Q: The target is a transposase from Cyanophyceae, and the chain shown may be one domain of it. The binder is a small three-helix protein.
Target sequence: MGAGTKYNVRLTPEQREDLQRVARNGYQSAKMILHARILLMADRAHPEGNWTDLQIAQALSVHSNTVARIRKLFVTGGEERALNRKVRETPPVKPKIAGEKAQRLLELYASQPPKGKDYWSLSLLVSELKARGLVKSICRETVRKVLKEHGIVLSRRKISP
Starting binder sequence: QPPELSPEQARRIFRVTYREYREYGDPKNVEYSENYLEFIRIRLRNLRRRIRRAKDPELKRIYRRFYRELRRFYRRLYRAYRRNRRRNQ

Structure prediction before any mutation:
């Protein structure tokens, strides 16, 4: 039965570019990278997309049920839902000052690193936040915790060769 | 039970897929992180499982070739990642 065709993915050029950034952005989780790759292959608007669920599942070594679920999440809930981007715009009890530092950090993280740097590190984020006057002071632990609360991990995991 | 690809379908899909892994993971063009390496490691683990379960000998051979190529690419990215970590210290 043609259940897989019920949720047709068509990306706008802007959505496609964002998913390409996610797919290669090392600050995104492996699951988020996988979801982005699934959507890029499923995209009926692109000549090299429009793969079937079976083809996507084989190409990315996942179950076809995963592919179908991600299609449904995208069609019903958009890019944010399909990427499983955690959106916690209002912590239940966090003070407004702490939220402002967190917001400034996340905005900086979303921007390009300074000229001459390829990637953000915790030390680089701390120094840049201070250099741009976005915070008076902030410790690396605070930066790490805020990023972790938003599903972002910088250089903390060991990777086997 | 999802059906297996034919050998011709598998070769075509893996050729395209490997090109895409290289495009998004090119050491000169992508921001390196632990997360992209982990993404590939999971794909390699799942592919090894698929190789064990494949019944068609030709398909099994094609999966093994793709596994070897992807693993070689993973090792290139891992070395680039280690170099980039040293520069950030």
């Amino acid at each position: 039965m043609g259940a897989g065709t019920k949720y047709n993915v068509r990306l706008t050029p802007e959505q496609r570019e964002d998913l390409q950034r996610v797919a290669r952005n090392g600050y995104q989780s492996a699951k988020m990278i996988l979801h982005a790759r699934i959507l890029l292959m499923a995209d009926r608007a692109h000549p090299e997309g429009n793969w079937t669920d079976l083809q996507i599942a084989q190409a990315l070594s996942v179950h076809s049920n995963t592919v179908a679920r991600i299609r449904k999440l995208f069609v019903t809930g958009g890019e944010e839902r399909a990427l499983n981007r955690k959106v916690r715009e209002t912590p239940p009890v966090k003070p407004k000052i702490a939220g402002e530092k967190a917001q400034r950090l996340l905005e900086l993280y979303a921007s390009q690193p300074p000229k001459g740097k390829d990637y953000w590190s915790l030390s680089l984020l701390v120094s840049e936040l201070k250099a741009r006057g976005l915070v008076k002071s902030i410790c690396r632990e605070t930066v790490r915790k805020v990023l972790k609360e938003h599903g972002i991990v910088l250089s903390r995991r060991k990777i086997s060769p | 039970q999802p059906p297996e690809l034919s050998p011709e379908q598998a070769r075509r899909i893996f050729r395209v897929t490997y090109r895409e892994y290289r495009e998004y993971g090119d050491p000169k063009n992508v921001e390196y992180s632990e997360n992209y390496l982990e993404f590939i490691r999971i794909r390699l683990r799942n592919l090894r499982r698929r190789i064990r379960r494949a019944k068609d000998p030709e398909l099994k051979r094609i999966y093994r070739r793709f596994y070897r190529e992807l693993r070689r690419f993973y090792r290139r990215l891992y070395r680039a990642y280690r170099r980039n970590r040293r520069r950030n210290q």
The structures and binding outcomes discussed here all come from a structure prediction model, not from measurement. The first variant makes two changes to the starting binder, E20Y in helix 1 and F39S in helix 2. How does it do?

A: The variant with E20Y and F39S is predicted to bind far worse, so the starting design remains the template. In the template, binder E20 forms a salt bridge with target R37, and binder F39 packs against target A30, I33 and L34. The model finds no reliable placement for the variant, so there are no new contacts to compare. Tyrosine has no negative charge to pair with R37, and serine is small and polar where a large aromatic ring met a greasy patch. Either loss could contribute, and this variant can't separate them.

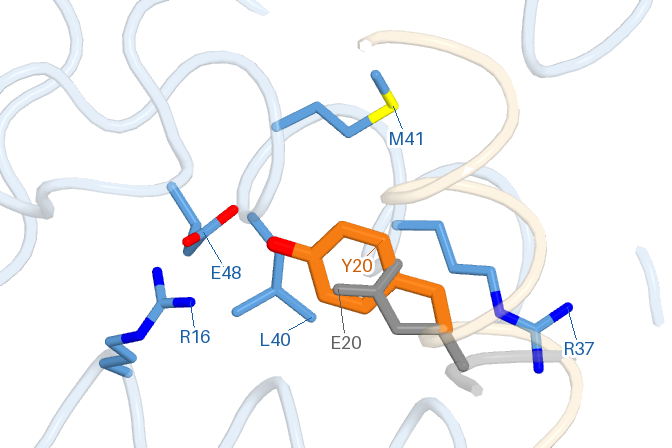
Close-up of E20Y, with the old side chain in gray, the new one in orange and target residues R16, R37, L40, M41 and E48 in blue. These views use one predicted model apiece and draw its polar contacts as dashes; some don't hold up in repeat predictions, and the text doesn't count them.

Q: What about I13V in helix 1 together with K60R in helix 3?

A: With I13V and K60R, the binder is predicted to bind far better, and both changes enter the template. Binder I13 packs on target W51, Q55 and A59, and V13 keeps all three contacts. Residue 60 has no steady contact with the target before or after. The small differences elsewhere are mixed: L5 adds packing on Q55, while Y21 loses its packing on R37 and R50 its hydrogen bond to Q58. Valine is slightly smaller than isoleucine and may fit this spot more easily, but the contacts don't account for so large a gain.

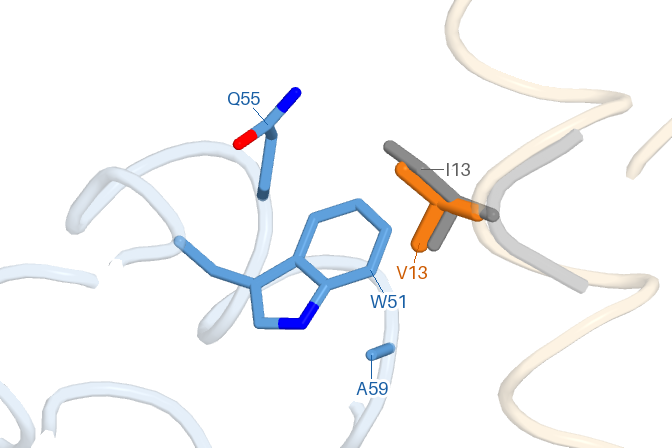
Close-up of I13V with target residues W51, Q55 and A59.

Q: Next come two changes in helix 1, V16H and Y24F. Do they help or hurt?

A: V16H and Y24F together are predicted to bind better, and the template takes on both. Binder residue 16 packs on target W51 as valine and still does as histidine. Residue 24 packs on A23, R24 and R37 as tyrosine; phenylalanine keeps those contacts and adds Q20. Histidine brings an aromatic ring to the tryptophan, which may suit it better than valine does. Which change matters more is not settled by this variant.

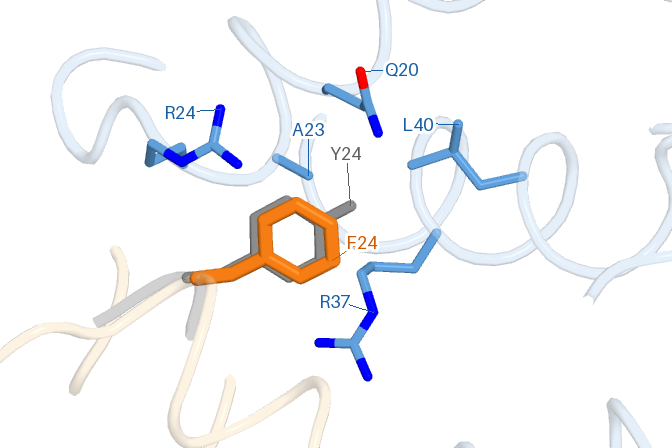
Close-up of Y24F, with the old binder laid onto the new pose and target residues Q20, A23, R24, R37 and L40.

Q: And F14S in helix 1 with N35L in helix 2?

A: That pair, F14S and N35L, is predicted to bind far worse, and the template is unchanged. Binder N35 is well occupied beforehand: its side chain hydrogen-bonds to the backbone of target G26, Y27 and Q28, and it packs on G26 and Q28. F14 makes only slight contact with Q58 and A59. The variant has no dependable predicted pose, so its contacts can't be read. Leucine's side chain cannot form hydrogen bonds, which probably hurts at position 35, though F14S may also contribute.

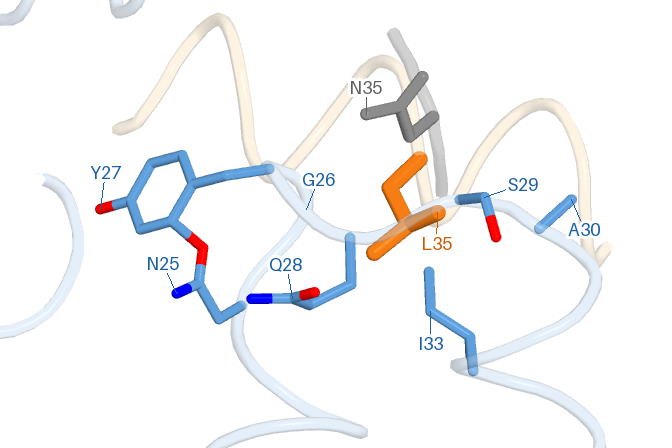
Close-up of N35L, with the variant laid onto the earlier design's pose and target residues N25, G26, Y27, Q28, S29, A30 and I33.

Q: Suppose residue 24 goes back to tyrosine, F24Y, alongside E4R in the loop before helix 1?

A: F24Y with E4R is predicted to bind about as well as the template, which stays as it is. Y24 packs on the same target residues as F24: Q20, A23, R24 and R37. At position 4, glutamate lightly touches L54 and Q58, and arginine lightly touches only L54. The likely reading is that either aromatic ring serves at position 24, with the extra hydroxyl of tyrosine making little difference.

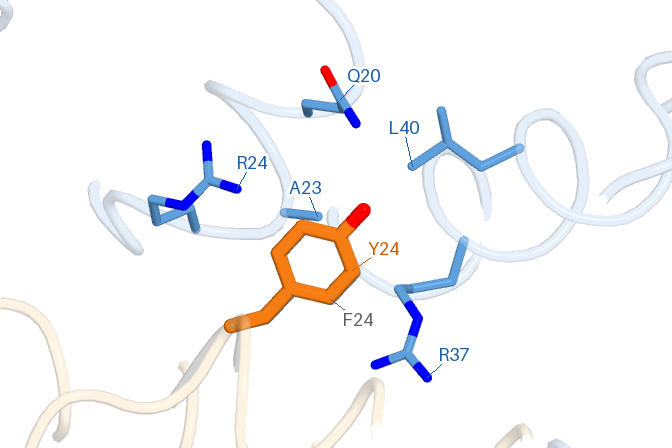
Close-up of F24Y, with the old binder laid onto the new pose and target residues Q20, A23, R24, R37 and L40.

Q: The next variant changes two loops: P2E near the start of the chain, and Y32G between helices 1 and 2. What is the prediction?

A: P2E plus Y32G is predicted to bind better, and both changes are carried forward. Binder P2 has no steady contact, whereas E2 packs on target L54, H63 and S64 and hydrogen-bonds to both the side chain and the backbone of S64. At position 32, tyrosine packs on G26 and Y27, while glycine only grazes that loop. Nearby, binder E31 gains a hydrogen bond to Y27. The new polar contacts of E2 are a plausible source of the gain, but the two changes are never tested apart.

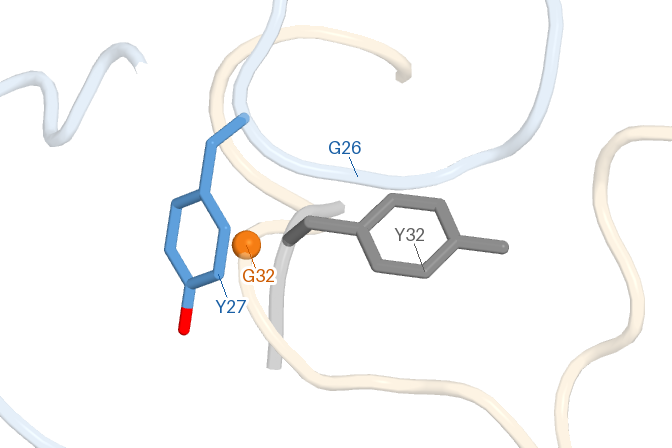
Close-up of Y32G, with the old binder laid onto the new pose and target residues G26 and Y27.

Q: Does V13L in helix 1, with L77D in helix 3, change much?

A: It does: V13L and L77D together are predicted to bind far worse, and the template holds. L13 still packs on target W51, Q55 and A59, and even adds Q58. L77 brushes N25, a contact that D77 lacks. Elsewhere, E2 no longer packs on L54, L5 on Q55, or F24 on Q20. Leucine is bulkier than valine and may crowd its neighbors. Even so, more contact at position 13 does not bring a better prediction, and L77D may share the blame.

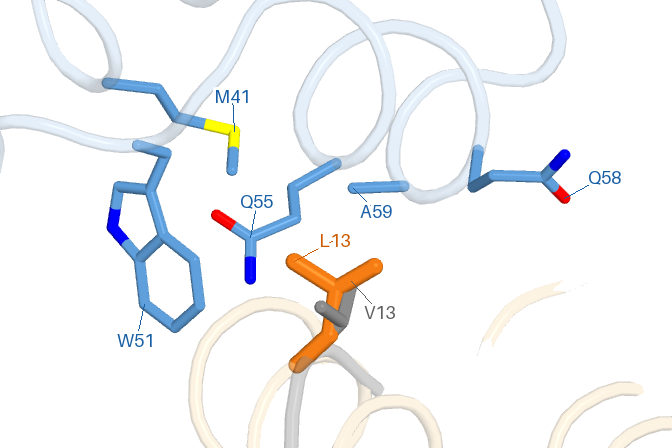
Close-up of V13L with target residues M41, W51, Q55, Q58 and A59.

Q: What if residue 16 returns to valine, H16V, while helix 3 takes F66M?

A: H16V and F66M are predicted to bind far worse as a pair, leaving the template in place. Residue 16 packs on target W51 either way. F66 touches A59 only lightly, and M66 has no steady contact. Around the target's N25 and Y27, hydrogen bonds from binder F24, N29 and E31 disappear. The result fits the idea that an aromatic ring suits W51 better than valine, but F66M prevents a clean conclusion.

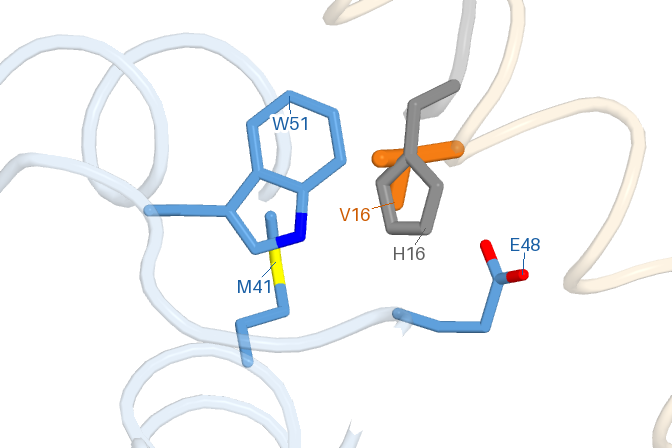
Close-up of H16V with target residues M41, E48 and W51.

Q: Now F39A in helix 2 and Y78N in helix 3?

A: The prediction for F39A with Y78N is far worse binding, so neither is kept. Binder F39 packs on target A30, I33 and L34; A39 only skims A30 and L34. Y78 packs on I159 and P161, and N78 has no steady contact there. The whole binder also shifts in its predicted pose. Both changes replace a large aromatic side chain with a small one, so lost packing is a reasonable explanation, without a way to divide it between them.

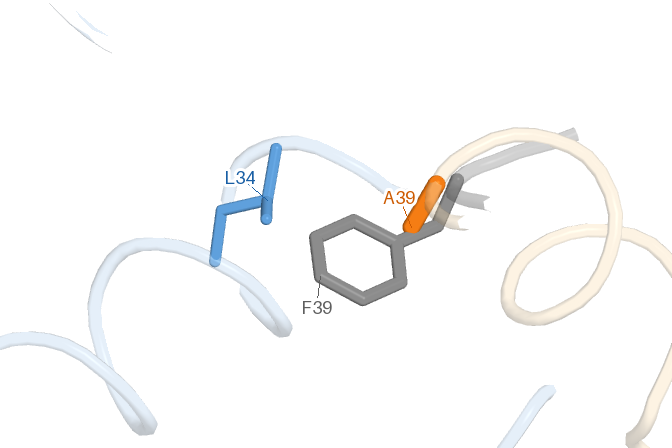
Close-up of F39A, with the old binder laid onto the new pose and target residue L34.

Q: How about R43D in helix 2 with Y78Q in helix 3?

A: Binding is predicted to be worse with R43D and Y78Q, and the template stands. Binder R43 packs on target L34 and L60, its side chain hydrogen-bonds to the backbone of L60, and its own backbone hydrogen-bonds to S61. D43 keeps only a hydrogen bond to S61. Q78, unlike Y78, has no steady contact with I159 or P161. The pose shifts here too. Aspartate is shorter than arginine and carries the opposite charge, which probably costs contacts at position 43, but the share of each change is unknown.

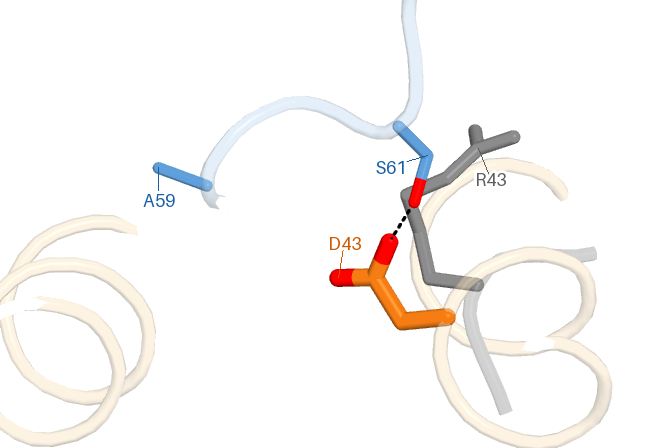
Close-up of R43D, with the old binder laid onto the new pose and target residues A59 and S61.

Q: V30L sits in the loop between helices 1 and 2, and R50V in helix 2. What do they do together?

A: V30L and R50V leave predicted binding about the same, and the template is kept. Residue 30 has no steady contact in either form. Binder R50 packs on target Q58 and hydrogen-bonds to the backbone of V62, while V50 just touches Q58. Those visible contacts therefore seem to add little, unless V30L is quietly compensating.

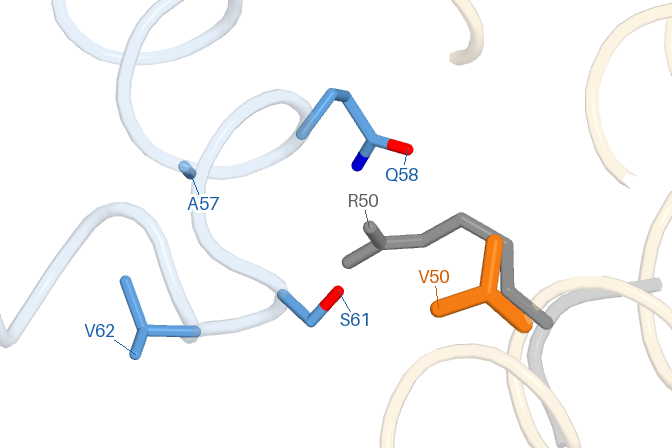
Close-up of R50V with target residues A57, Q58, S61 and V62.

Q: And a variant with neighboring changes in helix 2, E38R and F39A?

A: E38R with F39A is predicted to bind far worse, and the template does not change. Binder E38 packs on target A30 and forms a salt bridge with R157. R38 instead hydrogen-bonds to S155 and the backbone of R157, and packs on I159. A39 again has only slight contact, this time with A30. Swapping a negative charge for a positive one beside R157 is likely unfavorable, and the loss of the F39 ring probably adds to it.

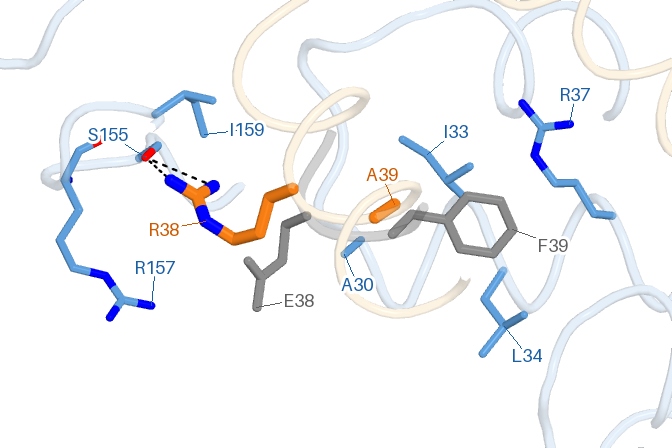
Close-up of E38R and F39A with target residues A30, I33, L34, R37, S155, R157 and I159.

Q: Does R50K in helix 2, with Y74F in helix 3, preserve the interface?

A: Not fully: R50K and Y74F are predicted to bind worse, so the template remains. Binder K50 packs on target Q58 and S61 but lacks arginine's hydrogen bond to the backbone of V62. F74 still packs on P161 but, without tyrosine's hydroxyl, loses the hydrogen bond to the backbone of S160. The salt bridge between binder E20 and target R37 is also missing. Since R50V with V30L is predicted to be neutral, the missing V62 bond alone is a weak explanation.

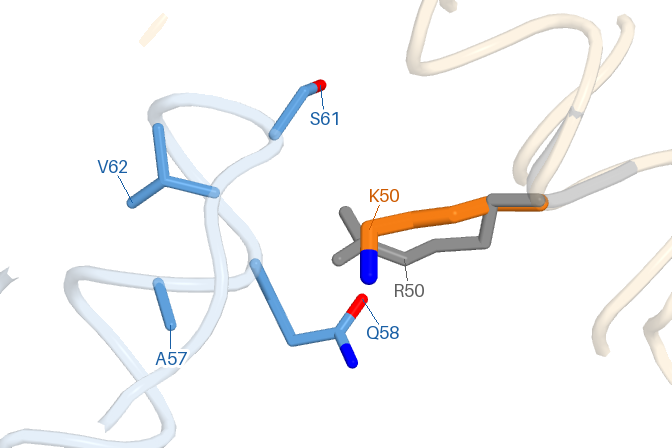
Close-up of R50K, with the old binder laid onto the new pose and target residues A57, Q58, S61 and V62.

Q: What about E34S in helix 2 and Y63K in helix 3?

A: With E34S and Y63K, predicted binding is about the same, and the template is retained. Binder E34 packs on target I159, which S34 barely reaches. Y63 hydrogen-bonds to Q58, while K63 makes only light contact. Both positions appear tolerant, although opposing effects could be canceling out.

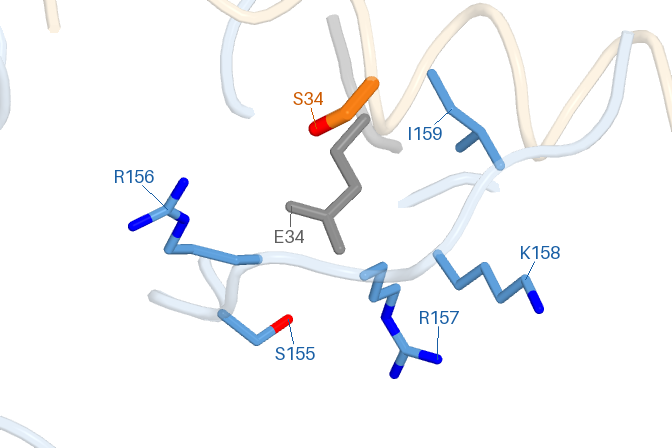
Close-up of E34S with target residues S155, R156, R157, K158 and I159.

Q: And L47A with R50Y, both in helix 2?

A: L47A and R50Y are predicted to bind far worse, and neither is adopted. Binder Y50 packs on target Q58 and S61 and keeps the hydrogen bond to the backbone of V62. Residue 47 lightly touches S61 as leucine or alanine. Farther away, F24 loses its packing on Q20 and its backbone hydrogen bond with N25. The contacts at the changed positions don't explain the drop.

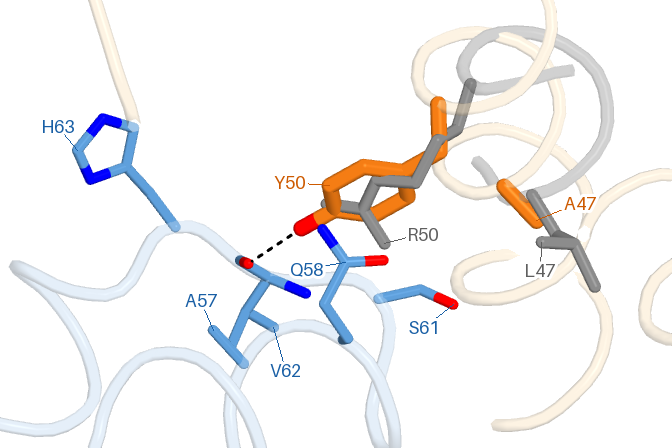
Close-up of R50Y and L47A with target residues A57, Q58, S61, V62 and H63.

Q: Which design is best overall, then?

A: It is the template that carries P2E, I13V, V16H, Y24F, Y32G and K60R, predicted to bind far better than the starting design.
Final binder sequence: QEPELSPEQARRVFRHTYREYREFGDPKNVEGSENYLEFIRIRLRNLRRRIRRAKDPELRRIYRRFYRELRRFYRRLYRAYRRNRRRNQ

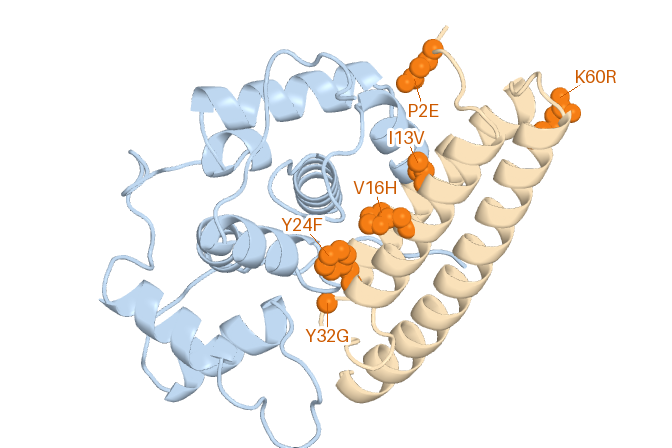
The whole final complex, with the target in pale blue, the binder in pale orange and the side chains that differ from the start as orange spheres.

Q: What does this target want from a binder?

A: The predictions favor a large aromatic at binder position 39, against target A30, I33 and L34: every variant with serine or alanine there does far worse, though always alongside another change. Position 24 suits phenylalanine or tyrosine near Q20, A23, R24 and R37. Facing W51, valine at 13 and histidine at 16 look best, and bulkier side chains at 13 are best avoided.

Polar and charged positions matter too. The predictions favor keeping asparagine at 35 for the backbone of G26 to Q28, glutamate at 20 for R37 and at 38 for R157, and arginine at 43 near L60 and S61. Glutamate at 2 is promising beside H63 and S64. Tyrosines at 74 and 78 are worth keeping near S160, P161 and I159. All of these lessons come from paired changes, so they remain tentative.

Positions 34 and 63 look more forgiving. Position 50 is unclear: valine is neutral, while lysine and tyrosine appear in worse variants. Counting contacts is not enough, since leucine at 13 gains one in a variant predicted to bind far worse.